The target was spore protein SP21 from Pelotomaculum.

Target sequence: MNSDPTILAEESHSYPLMSGWPYSTSAMPGPWFGQNPVGAIIPKVDIIETDSSVIYIFDLAGADSSKIELEISASEISIKAPVATPDNKHLNDRYIYQERPKGTYARLLAPPANVNLDEVKADFKDGILKVNFPKLSRRS

Starting nanobody (the binder), numbered sequentially along the chain: EVQLVESGGGLVQTGDSLRLSCAASGSISGDYSMAWFRQAPGKQRELVARVLNWFLTQYADFAKVRFTISRDTAKQTVYLQMSSLRPEDTAVYYCAVRIDGVEYWGQGTQVTVSS

Predicted starting complex, target first:
Amino acid sequence: MNSDPTILAEESHSYPLMSGWPYSTSAMPGPWFGQNPVGAIIPKVDIIETDSSVIYIFDLAGADSSKIELEISASEISIKAPVATPDNKHLNDRYIYQERPKGTYARLLAPPANVNLDEVKADFKDGILKVNFPKLSRRS
Amino acid sequence: EVQLVESGGGLVQTGDSLRLSCAASGSISGDYSMAWFRQAPGKQRELVARVLNWFLTQYADFAKVRFTISRDTAKQTVYLQMSSLRPEDTAVYYCAVRIDGVEYWGQGTQVTVSS
Repeated sequence: MNSDPTILAEESHSYPLMSGWPYSTSAMPGPWFGQNPVGAIIPKVDIIETDSSVIYIFDLAGADSSKIELEISASEISIKAPVATPDNKHLNDRYIYQERPKGTYARLLAPPANVNLDEVKADFKDGILKVNFPKLSRRS
Repeated sequence: EVQLVESGGGLVQTGDSLRLSCAASGSISGDYSMAWFRQAPGKQRELVARVLNWFLTQYADFAKVRFTISRDTAKQTVYLQMSSLRPEDTAVYYCAVRIDGVEYWGQGTQVTVSS
């Protein structure tokens, strides 16, 4: 059974059912968990493993750096970052054409396994959020 | 040198809210993190929440919906707002601060949630 159209219509951004879902490319979502917030701009992510760390790199172009919220638990990473919309001086203007995404970046992801969550570090620069998860020390 | 003074614990009923506070005394320069841990009778001490920097927080899975950690850097104080309390939240809650890899611990404040 590929999917139930009624269920997909009700959730607007629901993911296809895995049973029978045709993968037409080899592109797979990474540590994809749960349902992302409805209406969110979903930031793209690259994940890099180094000798000492796992690094998540999020594309948050145009985000208001002062309002980024990053919450981490053993089971999930939650990102919220409103897009800066500084057009207030021209509120009586009208859009003729509007392609830029509006609203809030938001995404839920699984954290990597075998990392030291107490030592997570994050940096935001040039629209890119990097989250560094140091690997666990295997021996005490 | 650093001393932690916890307050806000007590006896409350299921569904109540409670706000814990912890102030660090002494001079702290540079970056530091602050956290709340808890220990129920017969259980290991476990992290509740930690503030690592101005936009990064860490929560235990049980806490991420019902509890909120925040920090007042000027007062060197961390808060834990606990909502929708349940009997399983009954524990001694400990404040911790980490400075340059060294952790300092408070004496703990008892939170008891009755049914």

All structures and outcomes reported here were computational predictions rather than measurements.

## Round 1

In silico, serine in place of binder Thr57, in CDR2, raised affinity sharply and was carried into the working design. Both residues formed backbone hydrogen bonds with target Leu70 and Ile72, while binder Gln58 lost its bond to the backbone of target Leu117. These contacts did not explain the gain.

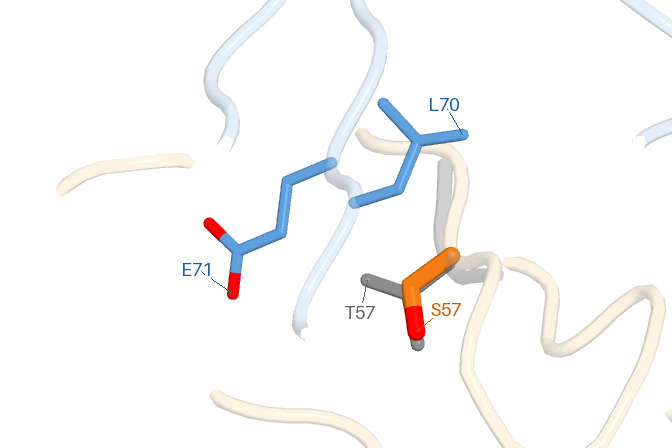
Serine in place of Thr57 near target Leu70 and Glu71, with the old side chain gray, the new one orange and target residues blue. Throughout, dashed lines are the polar contacts of just the one model drawn; a bond that most other predictions lack is treated as absent in the text.

## Round 2

Asparagine in place of binder Arg98, in CDR3, made predicted binding much weaker. Arginine had formed a salt bridge with target Glu119, whereas the shorter, neutral asparagine held no lasting contact. Binder Gln58 regained its bond to target Leu117, evidently without compensating.

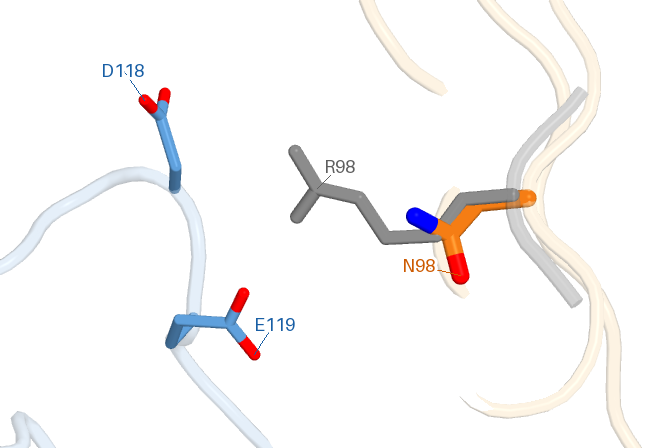
Asparagine in place of Arg98, with target Asp118 and Glu119.

## Round 3

Histidine in place of binder Arg98 greatly weakened the modelled interface. This shorter, mostly uncharged residue also lost the salt bridge to target Glu119 and found no stable partner. The position appeared to need arginine's reach and charge, and Arg98 stayed.

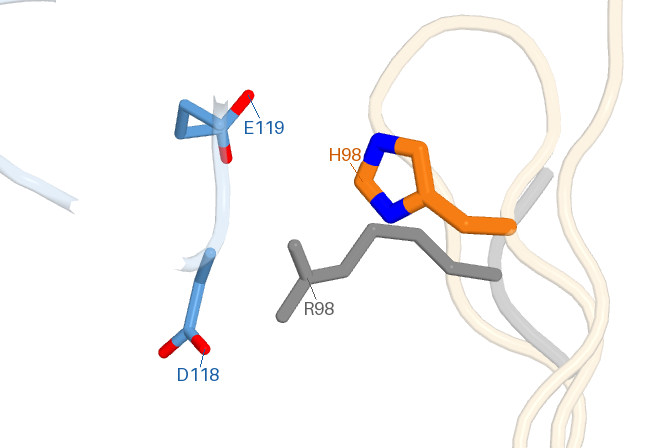
Histidine in place of Arg98, with target Asp118 and Glu119.

## Round 4

Asparagine in place of binder Tyr59, in CDR2, was a large predicted loss for binding. Tyrosine had rested against target Glu71 and shared a backbone hydrogen bond with target Ile72. The variant could not be placed reliably on the target, so any need for a longer side chain remained an inference.

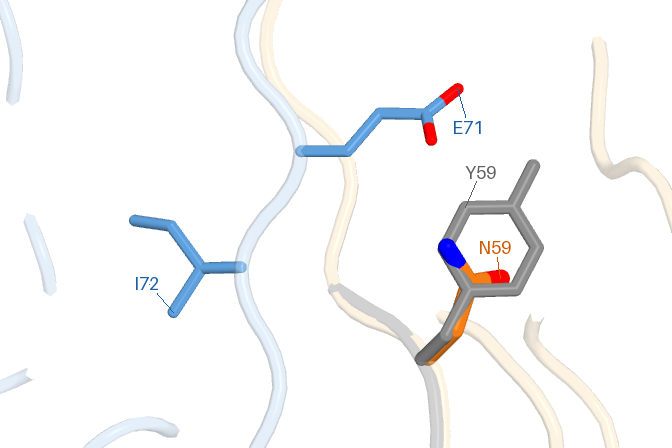
Asparagine in place of Tyr59, laid onto the earlier design's pose, with target Glu71 and Ile72.

## Round 5

Leucine in place of binder Tyr59 produced weaker computed binding and was dropped. It preserved both contacts with target Glu71 and Ile72, and binder Gln58 recovered its bond to target Leu117. A shorter, wholly nonpolar side chain may have suited the acidic glutamate less well.

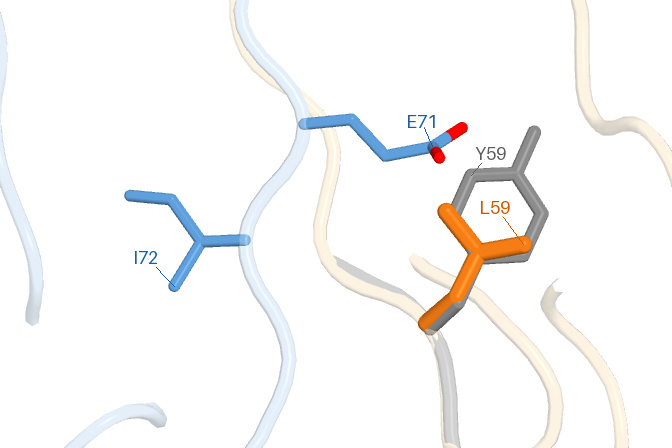
Leucine in place of Tyr59, with target Glu71 and Ile72.

## Round 6

With leucine in place of binder Gln58, in CDR2, predicted binding improved, and the substitution was kept. Glutamine had touched target Leu117 and hydrogen-bonded to target Asp118. Leucine gave up that bond but nestled against target Ile72 and Leu117, while binder Arg98 gained a salt bridge with Asp118. Covering these two hydrophobic residues probably outweighed the lost bond.

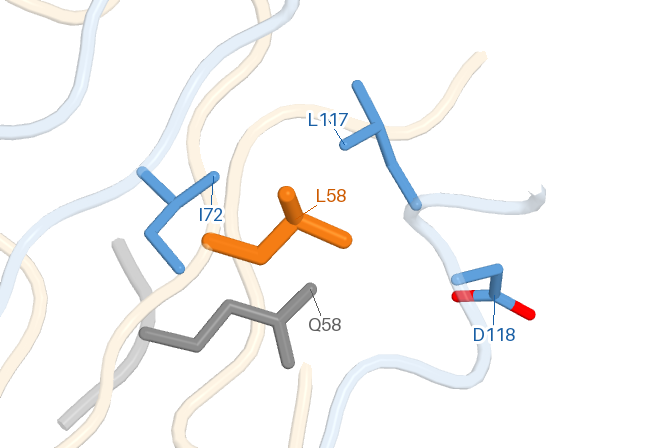
Leucine in place of Gln58, with target Ile72, Leu117 and Asp118.

## Round 7

In silico, threonine in place of binder Leu52, in CDR2, lowered affinity and was rejected. Leucine had grazed target Asp118 and Val120, and threonine only brushed Val120. Binder Phe55 gained contact with target Phe124, but binder Leu58 lost target Leu117. The smaller, more polar residue probably covered this patch less well.

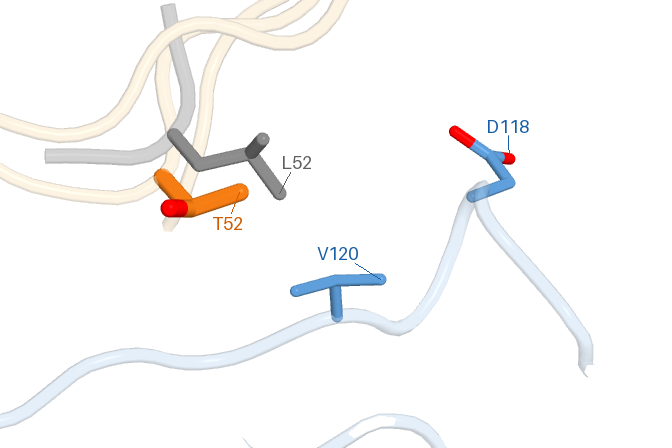
Threonine in place of Leu52, with target Asp118 and Val120.

## Round 8

Asparagine in place of binder Ser57, together with phenylalanine in place of binder Leu58, made predicted binding weaker, and neither was kept. Asn57 maintained the backbone bonds to target Leu70 and Ile72. Phe58 added target Ser73 to its contacts with Ile72 and Leu117, and binder Arg50 settled against target Asp118. The extra contacts did not explain the decline, which could not be assigned to either substitution.

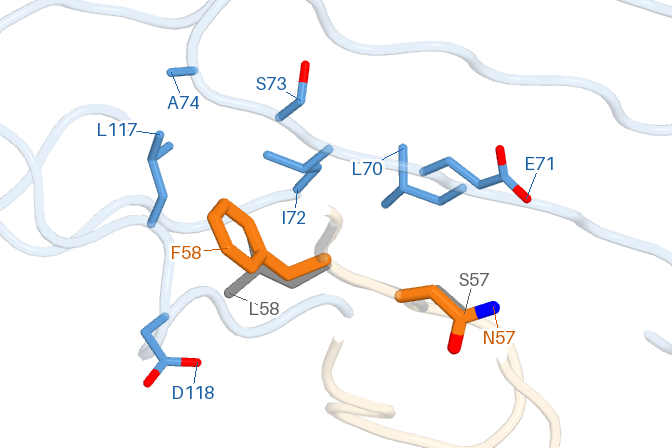
Asparagine in place of Ser57 and phenylalanine in place of Leu58, with target Leu70 to Ala74, Leu117 and Asp118.

## Round 9

Threonine in place of binder Ser57 left the modelled interface about as strong, with the same backbone bonds to target Leu70 and Ile72. Serine stayed, although this reversal of round 1 suggested that its advantage depended on context, perhaps on neighboring position 58, now leucine.

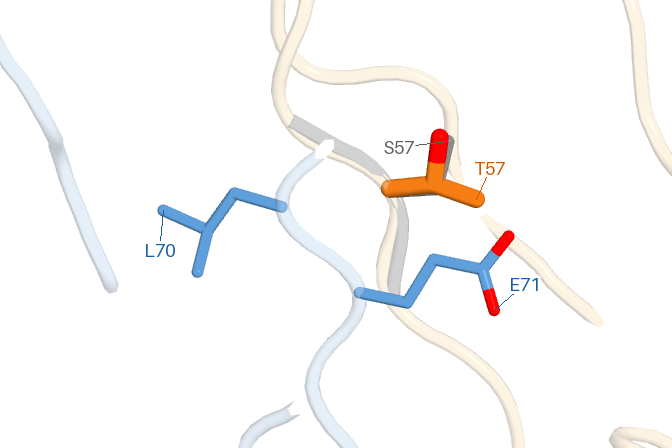
Threonine in place of Ser57, with target Leu70 and Glu71.

## Round 10

Phenylalanine in place of binder Leu52 and histidine in place of binder Trp54, both in CDR2, were together a predicted gain for binding and entered the working design. Phe52 lay against target Asp118 and Val120, which leucine had only skimmed. His54 exchanged tryptophan's packing on target Ser65 and Ser66 for a hydrogen bond to the Ser65 backbone. Binder Arg50 also packed against target Asp118. Fuller coverage and the new bond were both plausible causes, but neither substitution was tested alone.

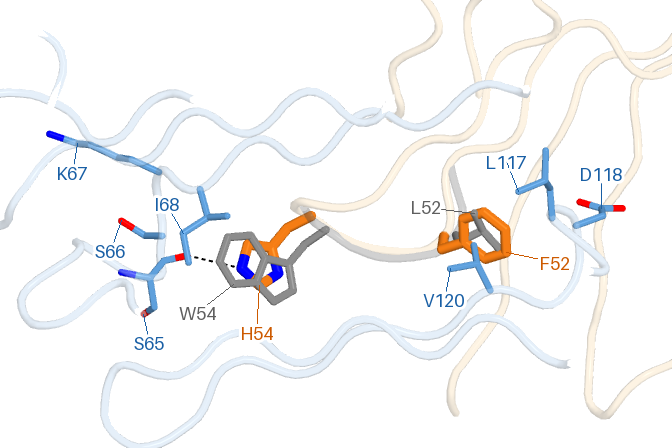
Phenylalanine in place of Leu52 and histidine in place of Trp54, with target Ser65 to Ile68, Leu117, Asp118 and Val120.

## Round 11

Proline in place of binder Leu56, in CDR2, produced much weaker computed binding and no dependable model of the complex. Leucine had sat against target Leu70, Ile72, Val120 and Lys121. Proline probably sacrificed this hydrophobic packing and distorted the strand-like segment through which binder residues 55 and 57 bonded to the target backbone.

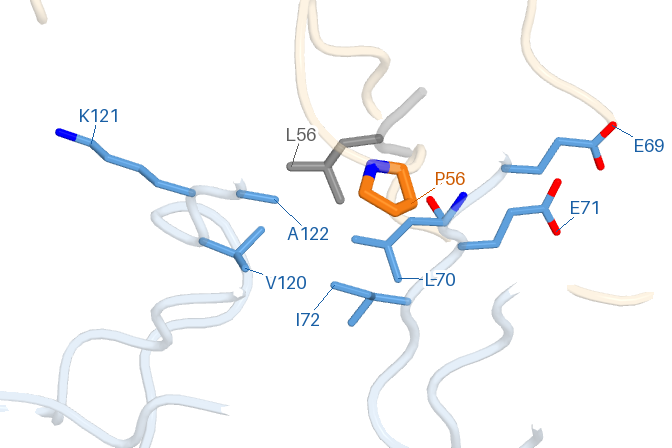
Proline in place of Leu56, laid onto the earlier design's pose, with target Glu69 to Ile72 and Val120 to Ala122.

## Round 12

With arginine in place of binder Tyr59, predicted binding persisted essentially unchanged, and tyrosine was retained. Arginine replaced packing against target Glu71 with a salt bridge and kept the backbone bond to target Ile72, while binder Lys64 added packing against target Glu76. Across the variants tried, a long side chain with a polar tip seemed to suit Glu71 best.

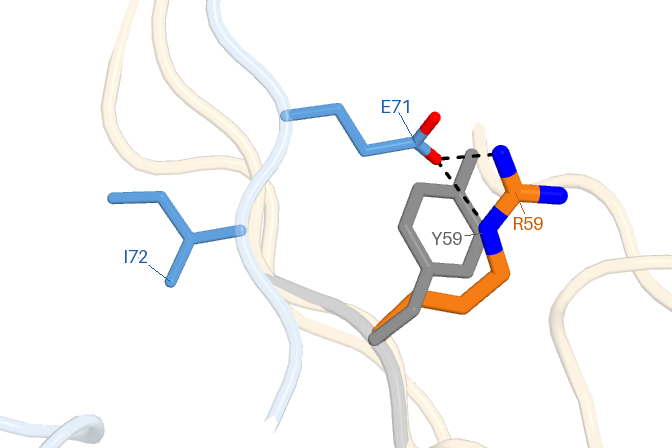
Arginine in place of Tyr59, with target Glu71 and Ile72.

## Round 13

In silico, isoleucine in place of both binder Phe52 and Leu56 lowered affinity, and the pair was discarded. Ile52 kept target Val120 but lost Asp118. Ile56 kept target Leu70 and reached Ala122, but lost Ile72, Val120 and Lys121. Binder Phe55 also lost its packing against target Leu70. Branching close to the backbone may have fitted poorly, although the two effects were not separated.

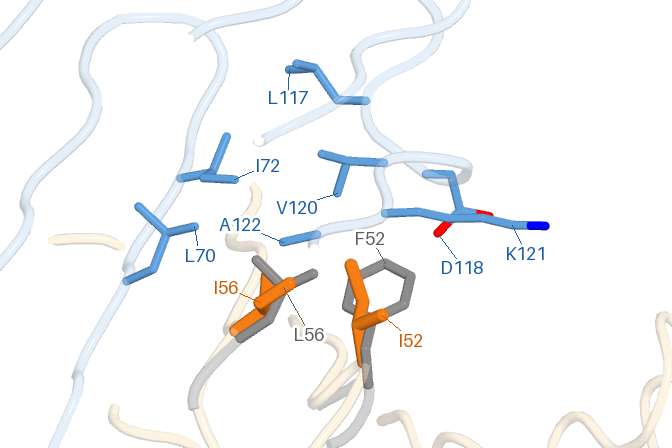
Isoleucine in place of Phe52 and Leu56, with target Leu70, Ile72, Leu117, Asp118 and Val120 to Ala122.

## Round 14

Methionine in place of binder Phe55, in CDR2, made little difference to predicted binding and was not adopted. Phenylalanine had contacted target Ile68, Leu70, Ala122 and Leu129, whereas methionine kept only Ile68 and the backbone bond to Leu70. New contacts of binder His54 with target Ser66, and binder Lys64 with target Glu76, may have offset the reduced packing.

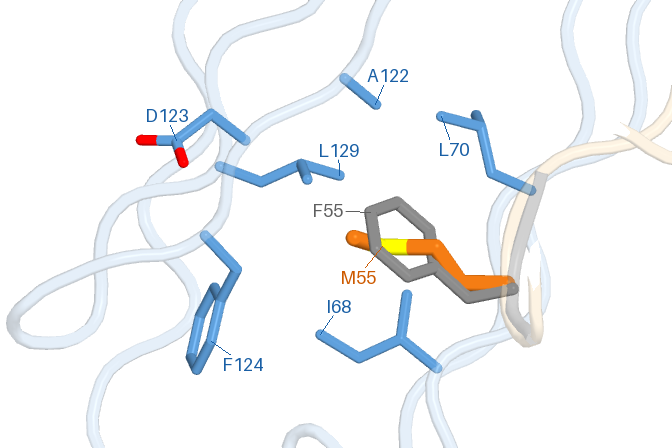
Methionine in place of Phe55, with target Ile68, Leu70, Ala122 to Phe124 and Leu129.

## Round 15

Asparagine in place of binder Arg50, in CDR2, severely weakened the modelled interface and left the binding orientation uncertain. Arginine had packed against target Asp118 and formed a salt bridge with it. The short, neutral replacement presumably could not anchor this acidic loop, and Arg50 stayed.

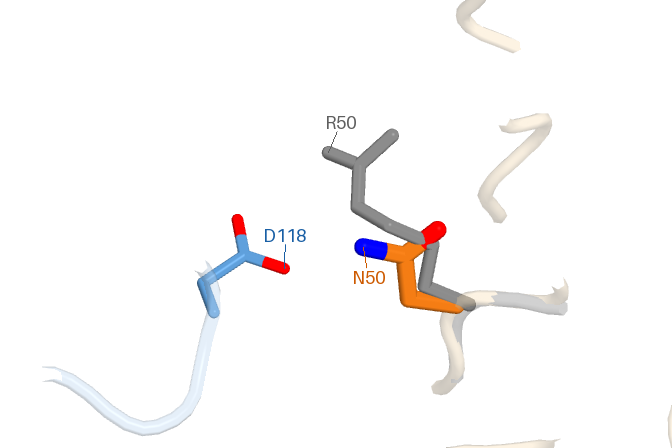
Asparagine in place of Arg50, laid onto the earlier design's pose, with target Asp118.

## Round 16

Asparagine in place of binder His54 was roughly neutral for predicted binding, and histidine was retained. Asparagine lost the hydrogen bond to the backbone of target Ser65 and made only glancing contact with target Ile68, suggesting that the bond was dispensable.

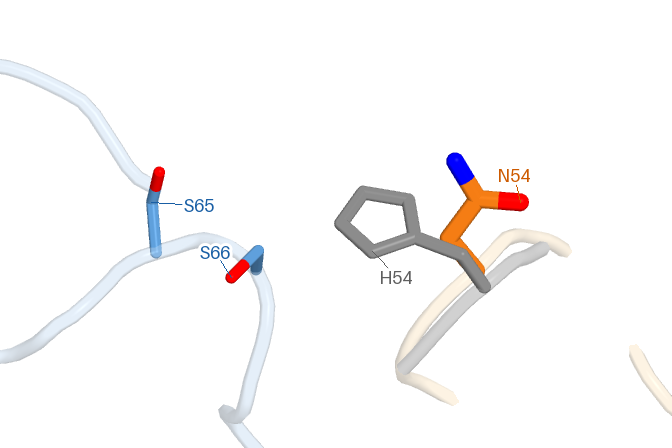
Asparagine in place of His54, with target Ser65 and Ser66.

## Round 17

Methionine in place of binder Leu56 produced nearly unaltered computed binding, so leucine remained. Methionine preserved the contacts with target Leu70, Ile72, Val120 and Lys121 and added Ala122. Its flexible, nonpolar chain apparently filled the site about equally well.

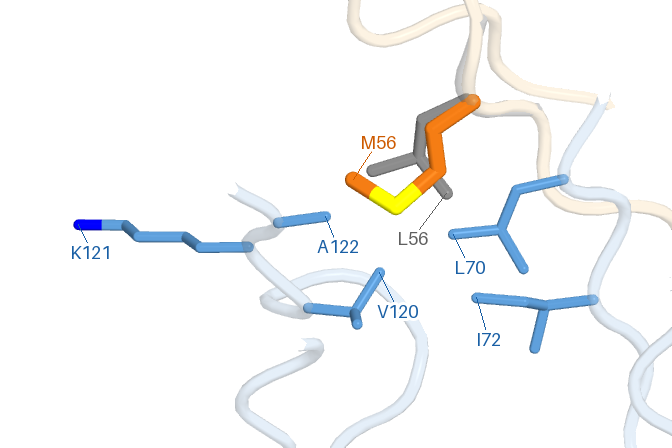
Methionine in place of Leu56, with target Leu70, Ile72 and Val120 to Ala122.

## Final design and target preferences

The best design carried Phe52, His54, Ser57 and Leu58. It had a confidently modelled interface and was predicted to bind far better than the starting nanobody.

Final sequence: EVQLVESGGGLVQTGDSLRLSCAASGSISGDYSMAWFRQAPGKQRELVARVFNHFLSLYADFAKVRFTISRDTAKQTVYLQMSSLRPEDTAVYYCAVRIDGVEYWGQGTQVTVSS

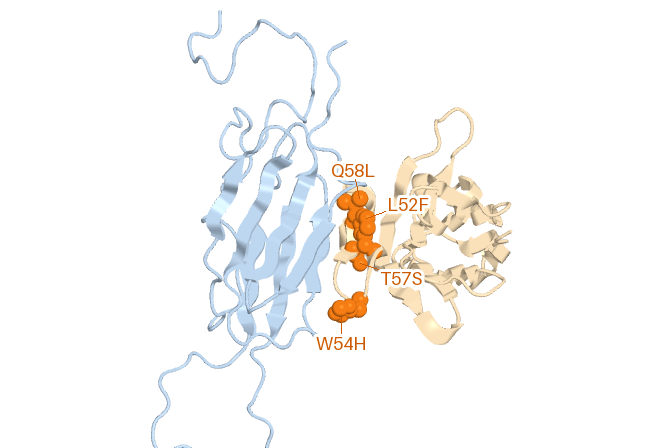
The final complex, with the target pale blue, the binder pale orange and side chains that differ from the start as orange spheres.

The predictions favored a CDR2 segment lying along the target strand, with binder positions 55, 57 and 59 making backbone bonds to target Leu70 and Ile72. Nonpolar side chains covered the adjacent hydrophobic surface: phenylalanine or methionine at binder position 55, leucine or methionine at 56, leucine at 58 and, less certainly, phenylalanine at 52. Arginines at binder positions 50 and 98 were strongly favored beside the target's acidic Asp118–Glu119 loop, and both paired with Asp118 in the final model.

Binder position 59 favored tyrosine or arginine against target Glu71, while 57 accepted serine or, alongside Leu58, threonine, and 54 accepted histidine or asparagine. Binder framework residues Asp61 and Lys64 supplied polar contacts to target Ser73, Ser75 and Glu76 but were never varied. The predictions argued most strongly against shortening and neutralizing either arginine, proline at 56 and asparagine at 59. They also disfavored threonine at 52, leucine at 59, and the pairs Asn57 with Phe58 and Ile52 with Ile56.